The surface this antibody covered was a patch of helices and adjoining loops on a heavy metal-associated domain protein from Desulfovibrio.

The target sequence: MVLPLKMKINMWEHSKECRMKILKVNGMRCGHCKAAVEEAAAKIPGVSNPVVDLDAKELRYEESAPVDEAALRQAIFDIGFDPQ

The starting antibody, a pair of heavy and light variable domains: VH: DVQLQESGPSLVKPSQTLSLTCSVTGDSRTIFGWSWIRKFPGNRLEYMGYVLNSGSTYYNPSLKSRISITRDTSKNQYYLDLNSVTTEDTATYYCANNALDYWGQGTLVTVSA VL: DIVLTQSPATLSVTPGNSVSLSCRASQSVGSLLHWYQQKSHESPRLLIKYASELESGIPSRFRGRGRGTRFRLSINSVETEDFGMYFCQQSLNRPYTFGGGTKLEIK

A model of the two together, with the target as the first chain:
Amino acid sequence: MVLPLKMKINMWEHSKECRMKILKVNGMRCGHCKAAVEEAAAKIPGVSNPVVDLDAKELRYEESAPVDEAALRQAIFDIGFDPQ
Amino acid sequence: DVQLQESGPSLVKPSQTLSLTCSVTGDSRTIFGWSWIRKFPGNRLEYMGYVLNSGSTYYNPSLKSRISITRDTSKNQYYLDLNSVTTEDTATYYCANNALDYWGQGTLVTVSA
Amino acid sequence: DIVLTQSPATLSVTPGNSVSLSCRASQSVGSLLHWYQQKSHESPRLLIKYASELESGIPSRFRGRGRGTRFRLSINSVETEDFGMYFCQQSLNRPYTFGGGTKLEIK
């Protein structure tokens, strides 16, 4: 199906929303935890706008390029948290 | 900068418990997990285990029945207990962060009758 | 456990020459392989993380490459302070394991 330009833009915006990723992370208990995880995640290629939700125990991020998820998990473990 | 320092006995008798302390000073605000590693005579390194910020631990299966890693976060101290030691446990013991980029200076522990 | 096999066991080199050290894993570790230097009476020093990322403060003459099961550490124009032991370490699977080491010594 060939989509009109407006629908292609909407699909691009919807596709961008579908590129949001969530990684469950246990052991984050404070603002320093949040900052440390976000900083570590930001160094991983392809991770954009990492944001920790402490109550949900989640790291949320956008994929600007394919992310090596094993490397991301290792970076979070390296600072002392438990990525699921 | 962060500094790690191991402390404890340098000589332990067979069948006793080896107890070591890792004391952390300096800016450790971005470090939330800690590891113990040992180096045997002959340059063989063995990863022993870790403790995470959650309090969750991992122990190398080769040591699981004899090892305990605990912490006192208010003192910024982390502890290794290794029960029922033999001469095969003679090694230099290191504490480190989980990334293994900050290490203590190491402490040689000799197990001898 | 993932076994890391380092070769050669000993590498003799004249300062100014270049060397390459090998680490082979018994199964793929992806990029989760790291390199350490340890000089006599010192603690291990992280050189390279994630196969190829130079740790801050490490001279650019050190270079890591590889993925999967075969990894190399290169040192261009070896300096006298580079002599000592070199270990690879994998962090894909627990327990984390180290290679048996390569001793870099003056020829």

Every structure and outcome here came from computer prediction, with no assay behind it. Numbering runs sequentially along each chain, and residues marked heavy or light are the antibody's, while all others are the target's.

At the start, the heavy chain lay across a helix bearing Phe77, Asp78 and Ile79 and the following loop of Gly80, Phe81 and Asp82. It also reached Gly27, Arg29 and the helix holding His32 and Cys33. The light chain met Asp68, Gln74, Phe77 and Asp78.

## Heavy Ala99

The first variant took heavy alanine 99 to asparagine, and predicted affinity fell. In CDR-H3, the alanine had rested against Asp78, with a hydrogen bond joining their backbones. The variant could not be placed confidently on the target, perhaps because so close an approach left little room for a larger side chain.

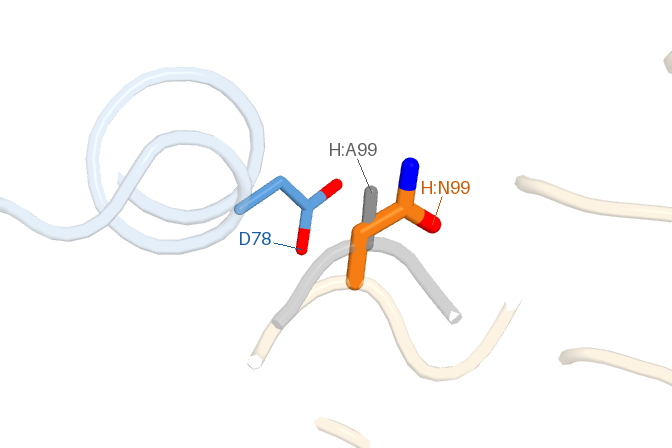
Heavy alanine 99 to asparagine beside Asp78, with the old side chain gray, the new one orange and target residues blue. Throughout, dashed lines are the polar contacts of just the one model drawn; some don't hold up in repeat predictions, and the text doesn't count them.

## Heavy Ile31

Changing heavy isoleucine 31 to methionine was about neutral for predicted binding. Both side chains only grazed Ile79 from CDR-H1. Elsewhere, light Ser91 gained a hydrogen bond to Gln74 while some heavy-chain contacts lapsed. The isoleucine stayed.

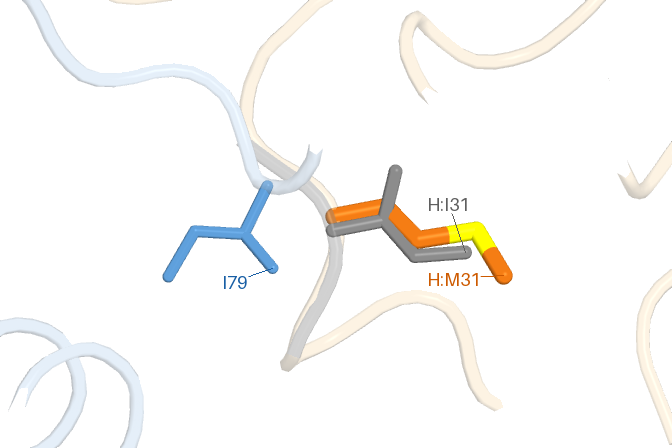
Heavy isoleucine 31 to methionine, with Ile79.

## Heavy Ser54

With heavy serine 54 to aspartate, the modelled complex was tighter, and this became the running best. The serine, in CDR-H2, had hydrogen-bonded through its backbone to Arg29, whereas the aspartate lay against Gly27. A negative charge might suit the neighborhood of Arg29, but no salt bridge appeared, so the cause remained uncertain.

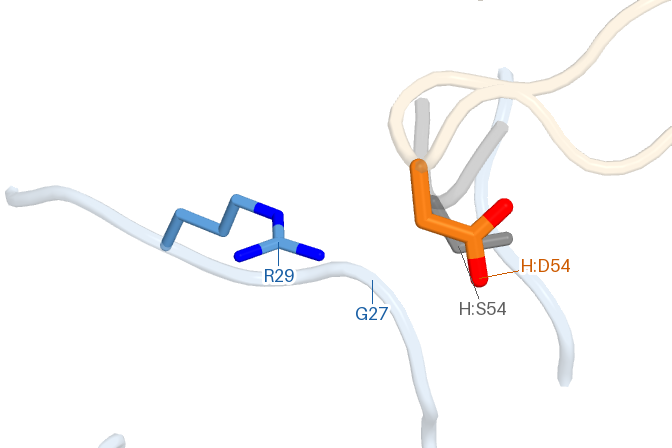
Heavy serine 54 to aspartate, with Gly27 and Arg29.

## Heavy Leu52

The variant carrying heavy leucine 52 to asparagine was predicted to bind more readily than the running best, and took its place. Leucine had lain against Phe77, Gly80 and Asp82. Asparagine kept the Gly80 contact and hydrogen-bonded to Asp82, suggesting that an amide suited this acidic neighbor better than a hydrocarbon did. Heavy Phe32 also gained contact with Ile79, and heavy Asp54 a backbone hydrogen bond to Arg29.

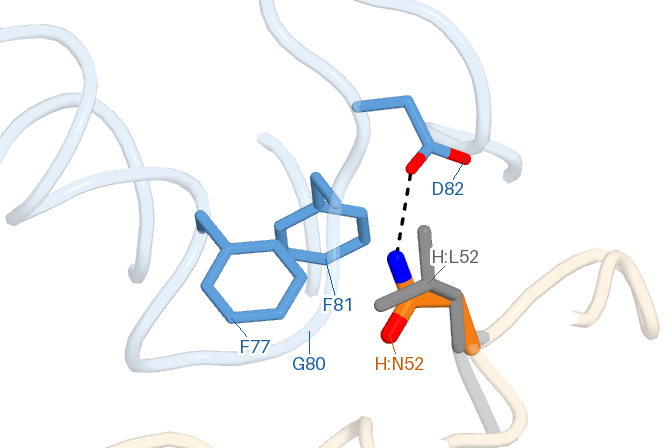
Heavy leucine 52 to asparagine, with Phe77, Gly80, Phe81 and Asp82.

## Light Tyr50

For light tyrosine 50 to arginine, predicted affinity improved, and the replacement was carried forward. The tyrosine, in CDR-L2, had leaned on Gln74 and hydrogen-bonded to Asp78, while the arginine merely brushed Ala71. Positive charge may have complemented the target's nearby aspartates, but the contacts did not explain the gain.

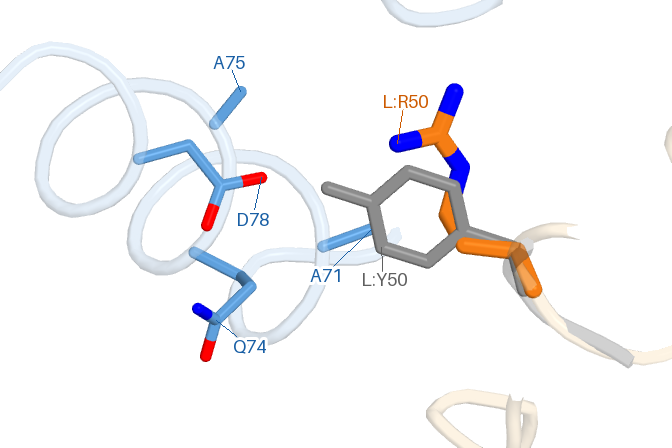
Light tyrosine 50 to arginine, with Ala71, Gln74, Ala75 and Asp78.

## Light Arg94

Changing light arginine 94 to isoleucine badly hurt predicted binding. In the running best, this CDR-L3 arginine lay against Phe77, and without it no reliable complex emerged. A shorter, branched side chain may have been unable to reach the ring in the same way.

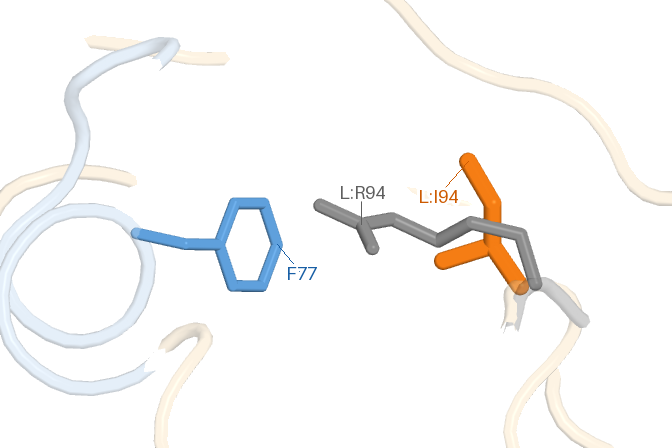
Light arginine 94 to isoleucine, overlaid on the earlier design's pose, with Phe77.

## Heavy Asn98

When heavy asparagine 98 to arginine was introduced, the modelled complex was far weaker. The asparagine, in CDR-H3, had nestled against Phe77 and Asp78 and hydrogen-bonded to the Phe77 backbone. The variant's placement was uncertain, and arginine was plausibly too long for this spot, despite the acid next door.

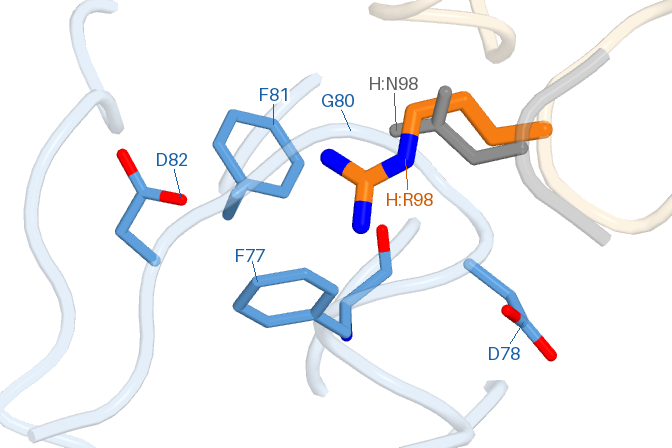
Heavy asparagine 98 to arginine, with Phe77, Asp78, Gly80, Phe81 and Asp82.

## Heavy Gly33

With heavy glycine 33 to isoleucine, the antibody was expected to bind far less readily than the running best. The CDR-H1 glycine had made a backbone-to-backbone hydrogen bond with Ile79. No dependable arrangement was found for the variant, probably because a side chain obstructed that close approach.

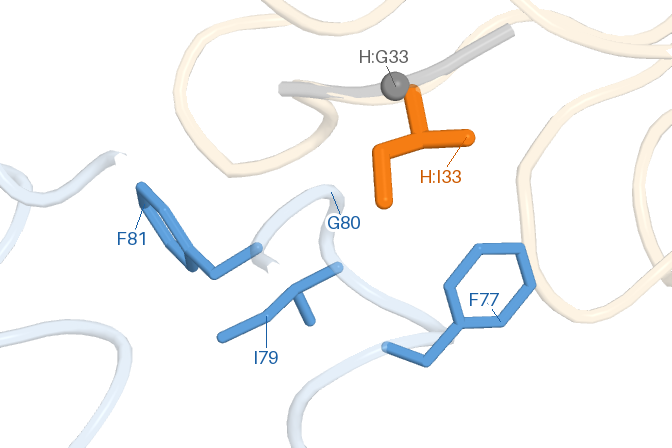
Heavy glycine 33 to isoleucine, overlaid on the earlier design's pose, with Phe77, Ile79, Gly80 and Phe81.

## Heavy Asn98 again

For heavy asparagine 98 to phenylalanine, predicted affinity dropped sharply, and the binding geometry was left unresolved. A ring might in principle stack on Phe77, but it is bulky and cannot supply the hydrogen bond that asparagine had made to that residue's backbone.

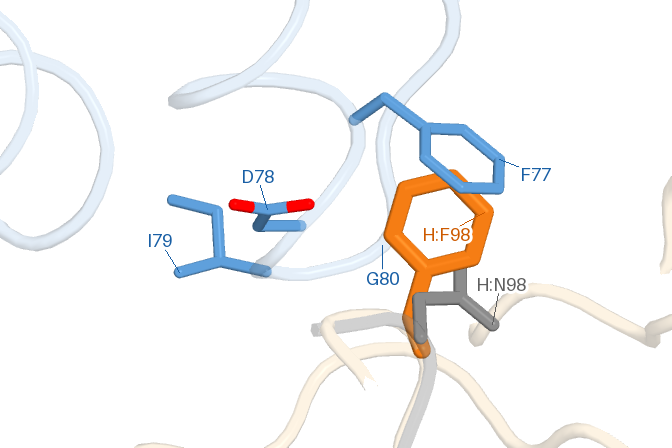
Heavy asparagine 98 to phenylalanine, overlaid on the earlier design's pose, with Phe77, Asp78, Ile79 and Gly80.

## Light Tyr96

Changing light tyrosine 96 to leucine made little difference to predicted binding. The CDR-L3 tyrosine had hydrogen-bonded to Gln74 and touched Phe77, while leucine made no lasting contact. Those interactions apparently contributed little, though the tyrosine was retained.

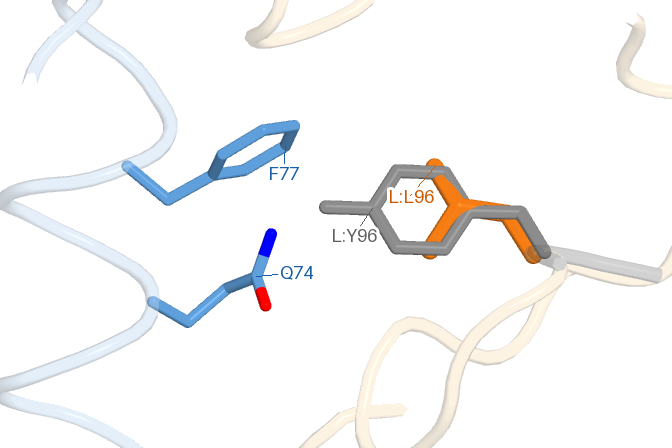
Light tyrosine 96 to leucine, with Gln74 and Phe77.

## Heavy Gly33 again

With heavy glycine 33 to threonine, the modelled complex was much weaker and had no trustworthy orientation. Threonine is smaller and more polar than isoleucine, yet it fared similarly. The backbone bond to Ile79 seemed to leave no space for a branched side chain of either kind.

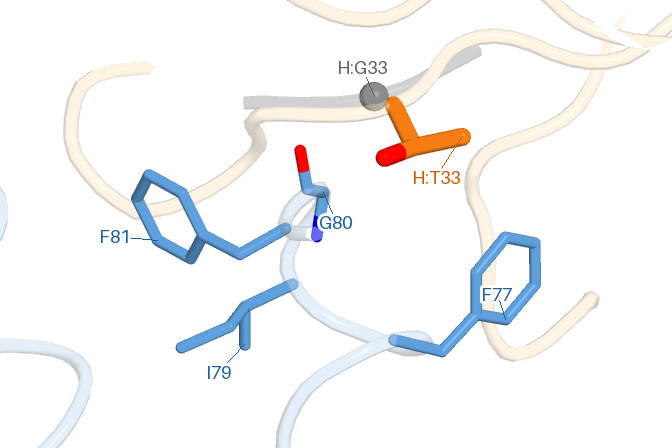
Heavy glycine 33 to threonine, overlaid on the earlier design's pose, with Phe77, Ile79, Gly80 and Phe81.

## Light Leu92

The variant with light leucine 92 to isoleucine was predicted to bind about as readily as the running best, which stood. Leucine had only skimmed Ala70 from CDR-L3, and isoleucine made no consistent contact, so little seemed to be at stake.

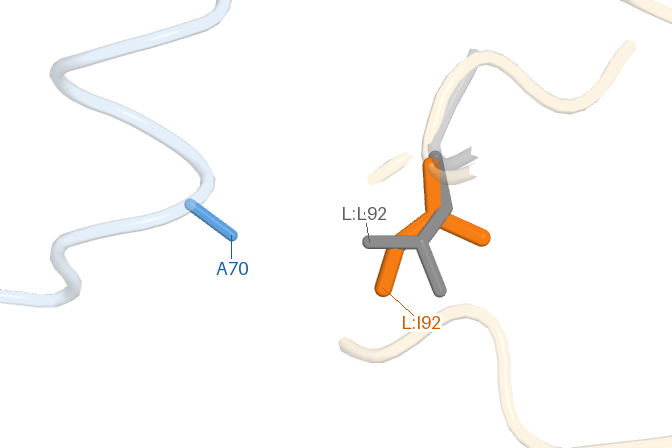
Light leucine 92 to isoleucine, with Ala70.

## Heavy Asp54

For heavy aspartate 54 to serine, predicted affinity rose, and the restored serine was carried forward. It gave up the Gly27 contact, kept the backbone bond to Arg29 and added a hydrogen bond to Asp82. Heavy Asn52 also engaged Asp82 and the Phe81 backbone, while heavy Phe32 lost touch with Ala36.

Why would undoing an earlier gain help? Aspartate had been favored alongside heavy Leu52. With asparagine there, the loop may have been better placed to offer Asp82 a hydroxyl, which would suit it more than another negative charge.

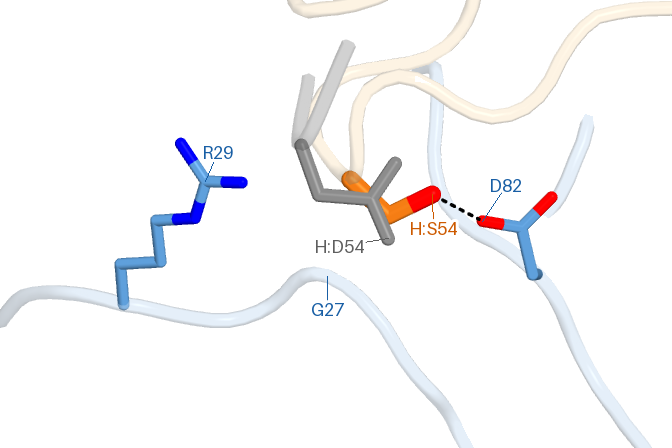
Heavy aspartate 54 to serine, with Gly27, Arg29 and Asp82.

## Heavy Asn98 revisited

Changing heavy asparagine 98 to leucine greatly harmed predicted binding. Leucine still sat against Phe77 and Asp78, but the hydrogen bond to the Phe77 backbone was gone, as were those from heavy Gly33 to Ile79 and heavy Asn52 to Phe81. Since leucine is close to asparagine in size, the amide itself probably mattered.

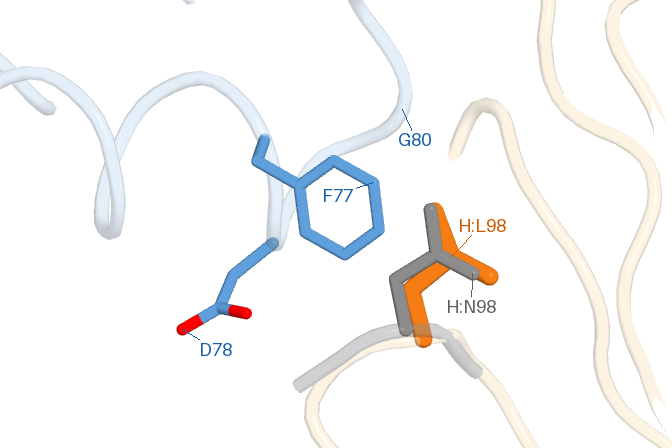
Heavy asparagine 98 to leucine, with Phe77, Asp78 and Gly80.

## Light Gly30

When light glycine 30 to leucine was introduced, the modelled complex was about as tight as before, and glycine stayed. This CDR-L1 position went from no regular contact to a glancing one with Ala70. Light Ser91 gained a hydrogen bond to Gln74, and heavy Asn53 lost one to Arg29. There was apparently room here, but little to grip.

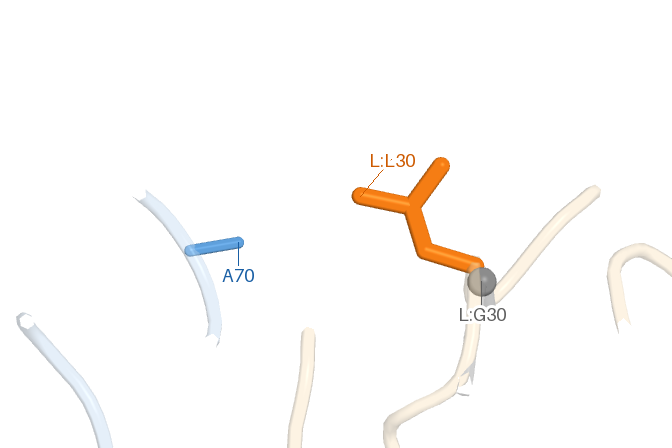
Light glycine 30 to leucine, with Ala70.

## Heavy Ser54 again

With heavy serine 54 to arginine, the antibody was predicted to bind much less readily than the running best. Serine's hydrogen bonds to Arg29 and Asp82 vanished, and arginine pressed against Gly27 and Arg29, bringing positive charges together. Repulsion and bulk were likely causes, and the bonds from heavy Gly33 to Ile79 and heavy Asn53 to Arg29 also disappeared.

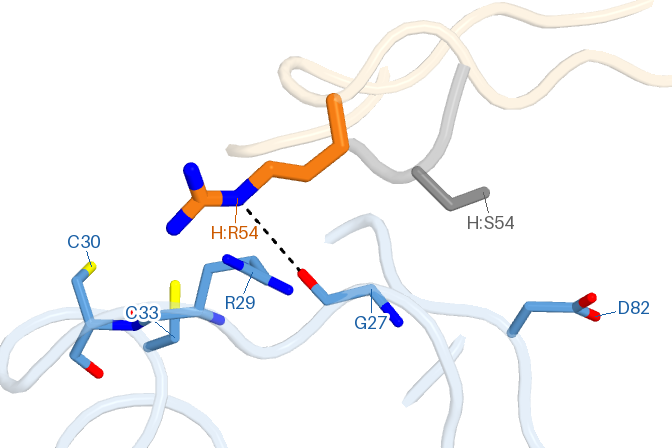
Heavy serine 54 to arginine, with Gly27, Arg29, Cys30, Cys33 and Asp82.

## Heavy Phe32

For heavy phenylalanine 32 to proline, predicted affinity declined. The CDR-H1 phenylalanine had covered His32, Cys33, Gly80 and Phe81, with its backbone bonded to that of Ile79. Proline touched only Phe81, and heavy Gly33 lost its bond to Ile79 too. Proline lacks both the ring and a backbone amide hydrogen, and either absence could have contributed.

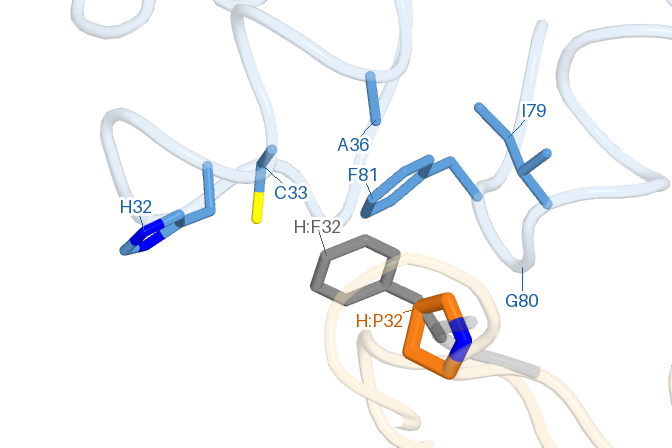
Heavy phenylalanine 32 to proline, with His32, Cys33, Ala36, Ile79, Gly80 and Phe81.

## The resulting design

The overall best combined heavy leucine 52 to asparagine with light tyrosine 50 to arginine, while heavy position 54 returned to serine. It was predicted to bind far better than the starting antibody, through a confidently modelled interface.

Its sequence: VH: DVQLQESGPSLVKPSQTLSLTCSVTGDSRTIFGWSWIRKFPGNRLEYMGYVNNSGSTYYNPSLKSRISITRDTSKNQYYLDLNSVTTEDTATYYCANNALDYWGQGTLVTVSA VL: DIVLTQSPATLSVTPGNSVSLSCRASQSVGSLLHWYQQKSHESPRLLIKRASELESGIPSRFRGRGRGTRFRLSINSVETEDFGMYFCQQSLNRPYTFGGGTKLEIK

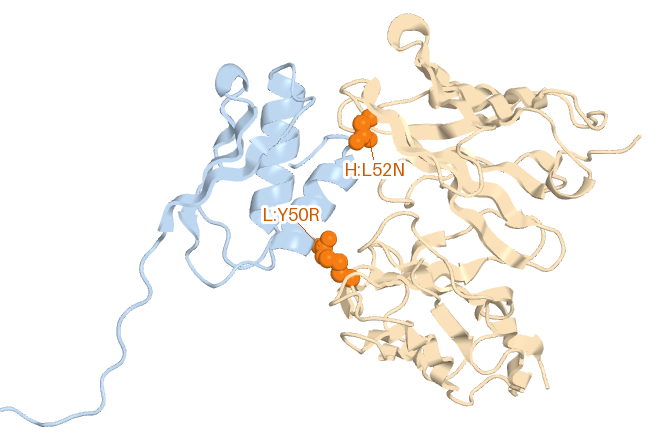
The whole final complex, with the target pale blue, the antibody pale orange and side chains that differ from the start as orange spheres.

What did this target want? The predictions favored a close fit along Phe77 to Asp82, carried mainly by the heavy chain: an aromatic residue at heavy 32, glycine at heavy 33, a compact amide at heavy 98 and a small side chain at heavy 99. Around Asp82, they favored neutral hydrogen-bond donors, with asparagine at heavy 52 accompanied by serine at heavy 54. On the light chain they preferred arginine at 50 and 94, for less certain reasons. Heavy 31 and light 30, 92 and 96 tolerated the replacements tried.

The predictions argued against added bulk at heavy 33, 98 and 99, a hydrocarbon at heavy 98, proline at heavy 32, isoleucine at light 94, and a long, positive side chain at heavy 54, next to the target's Arg29.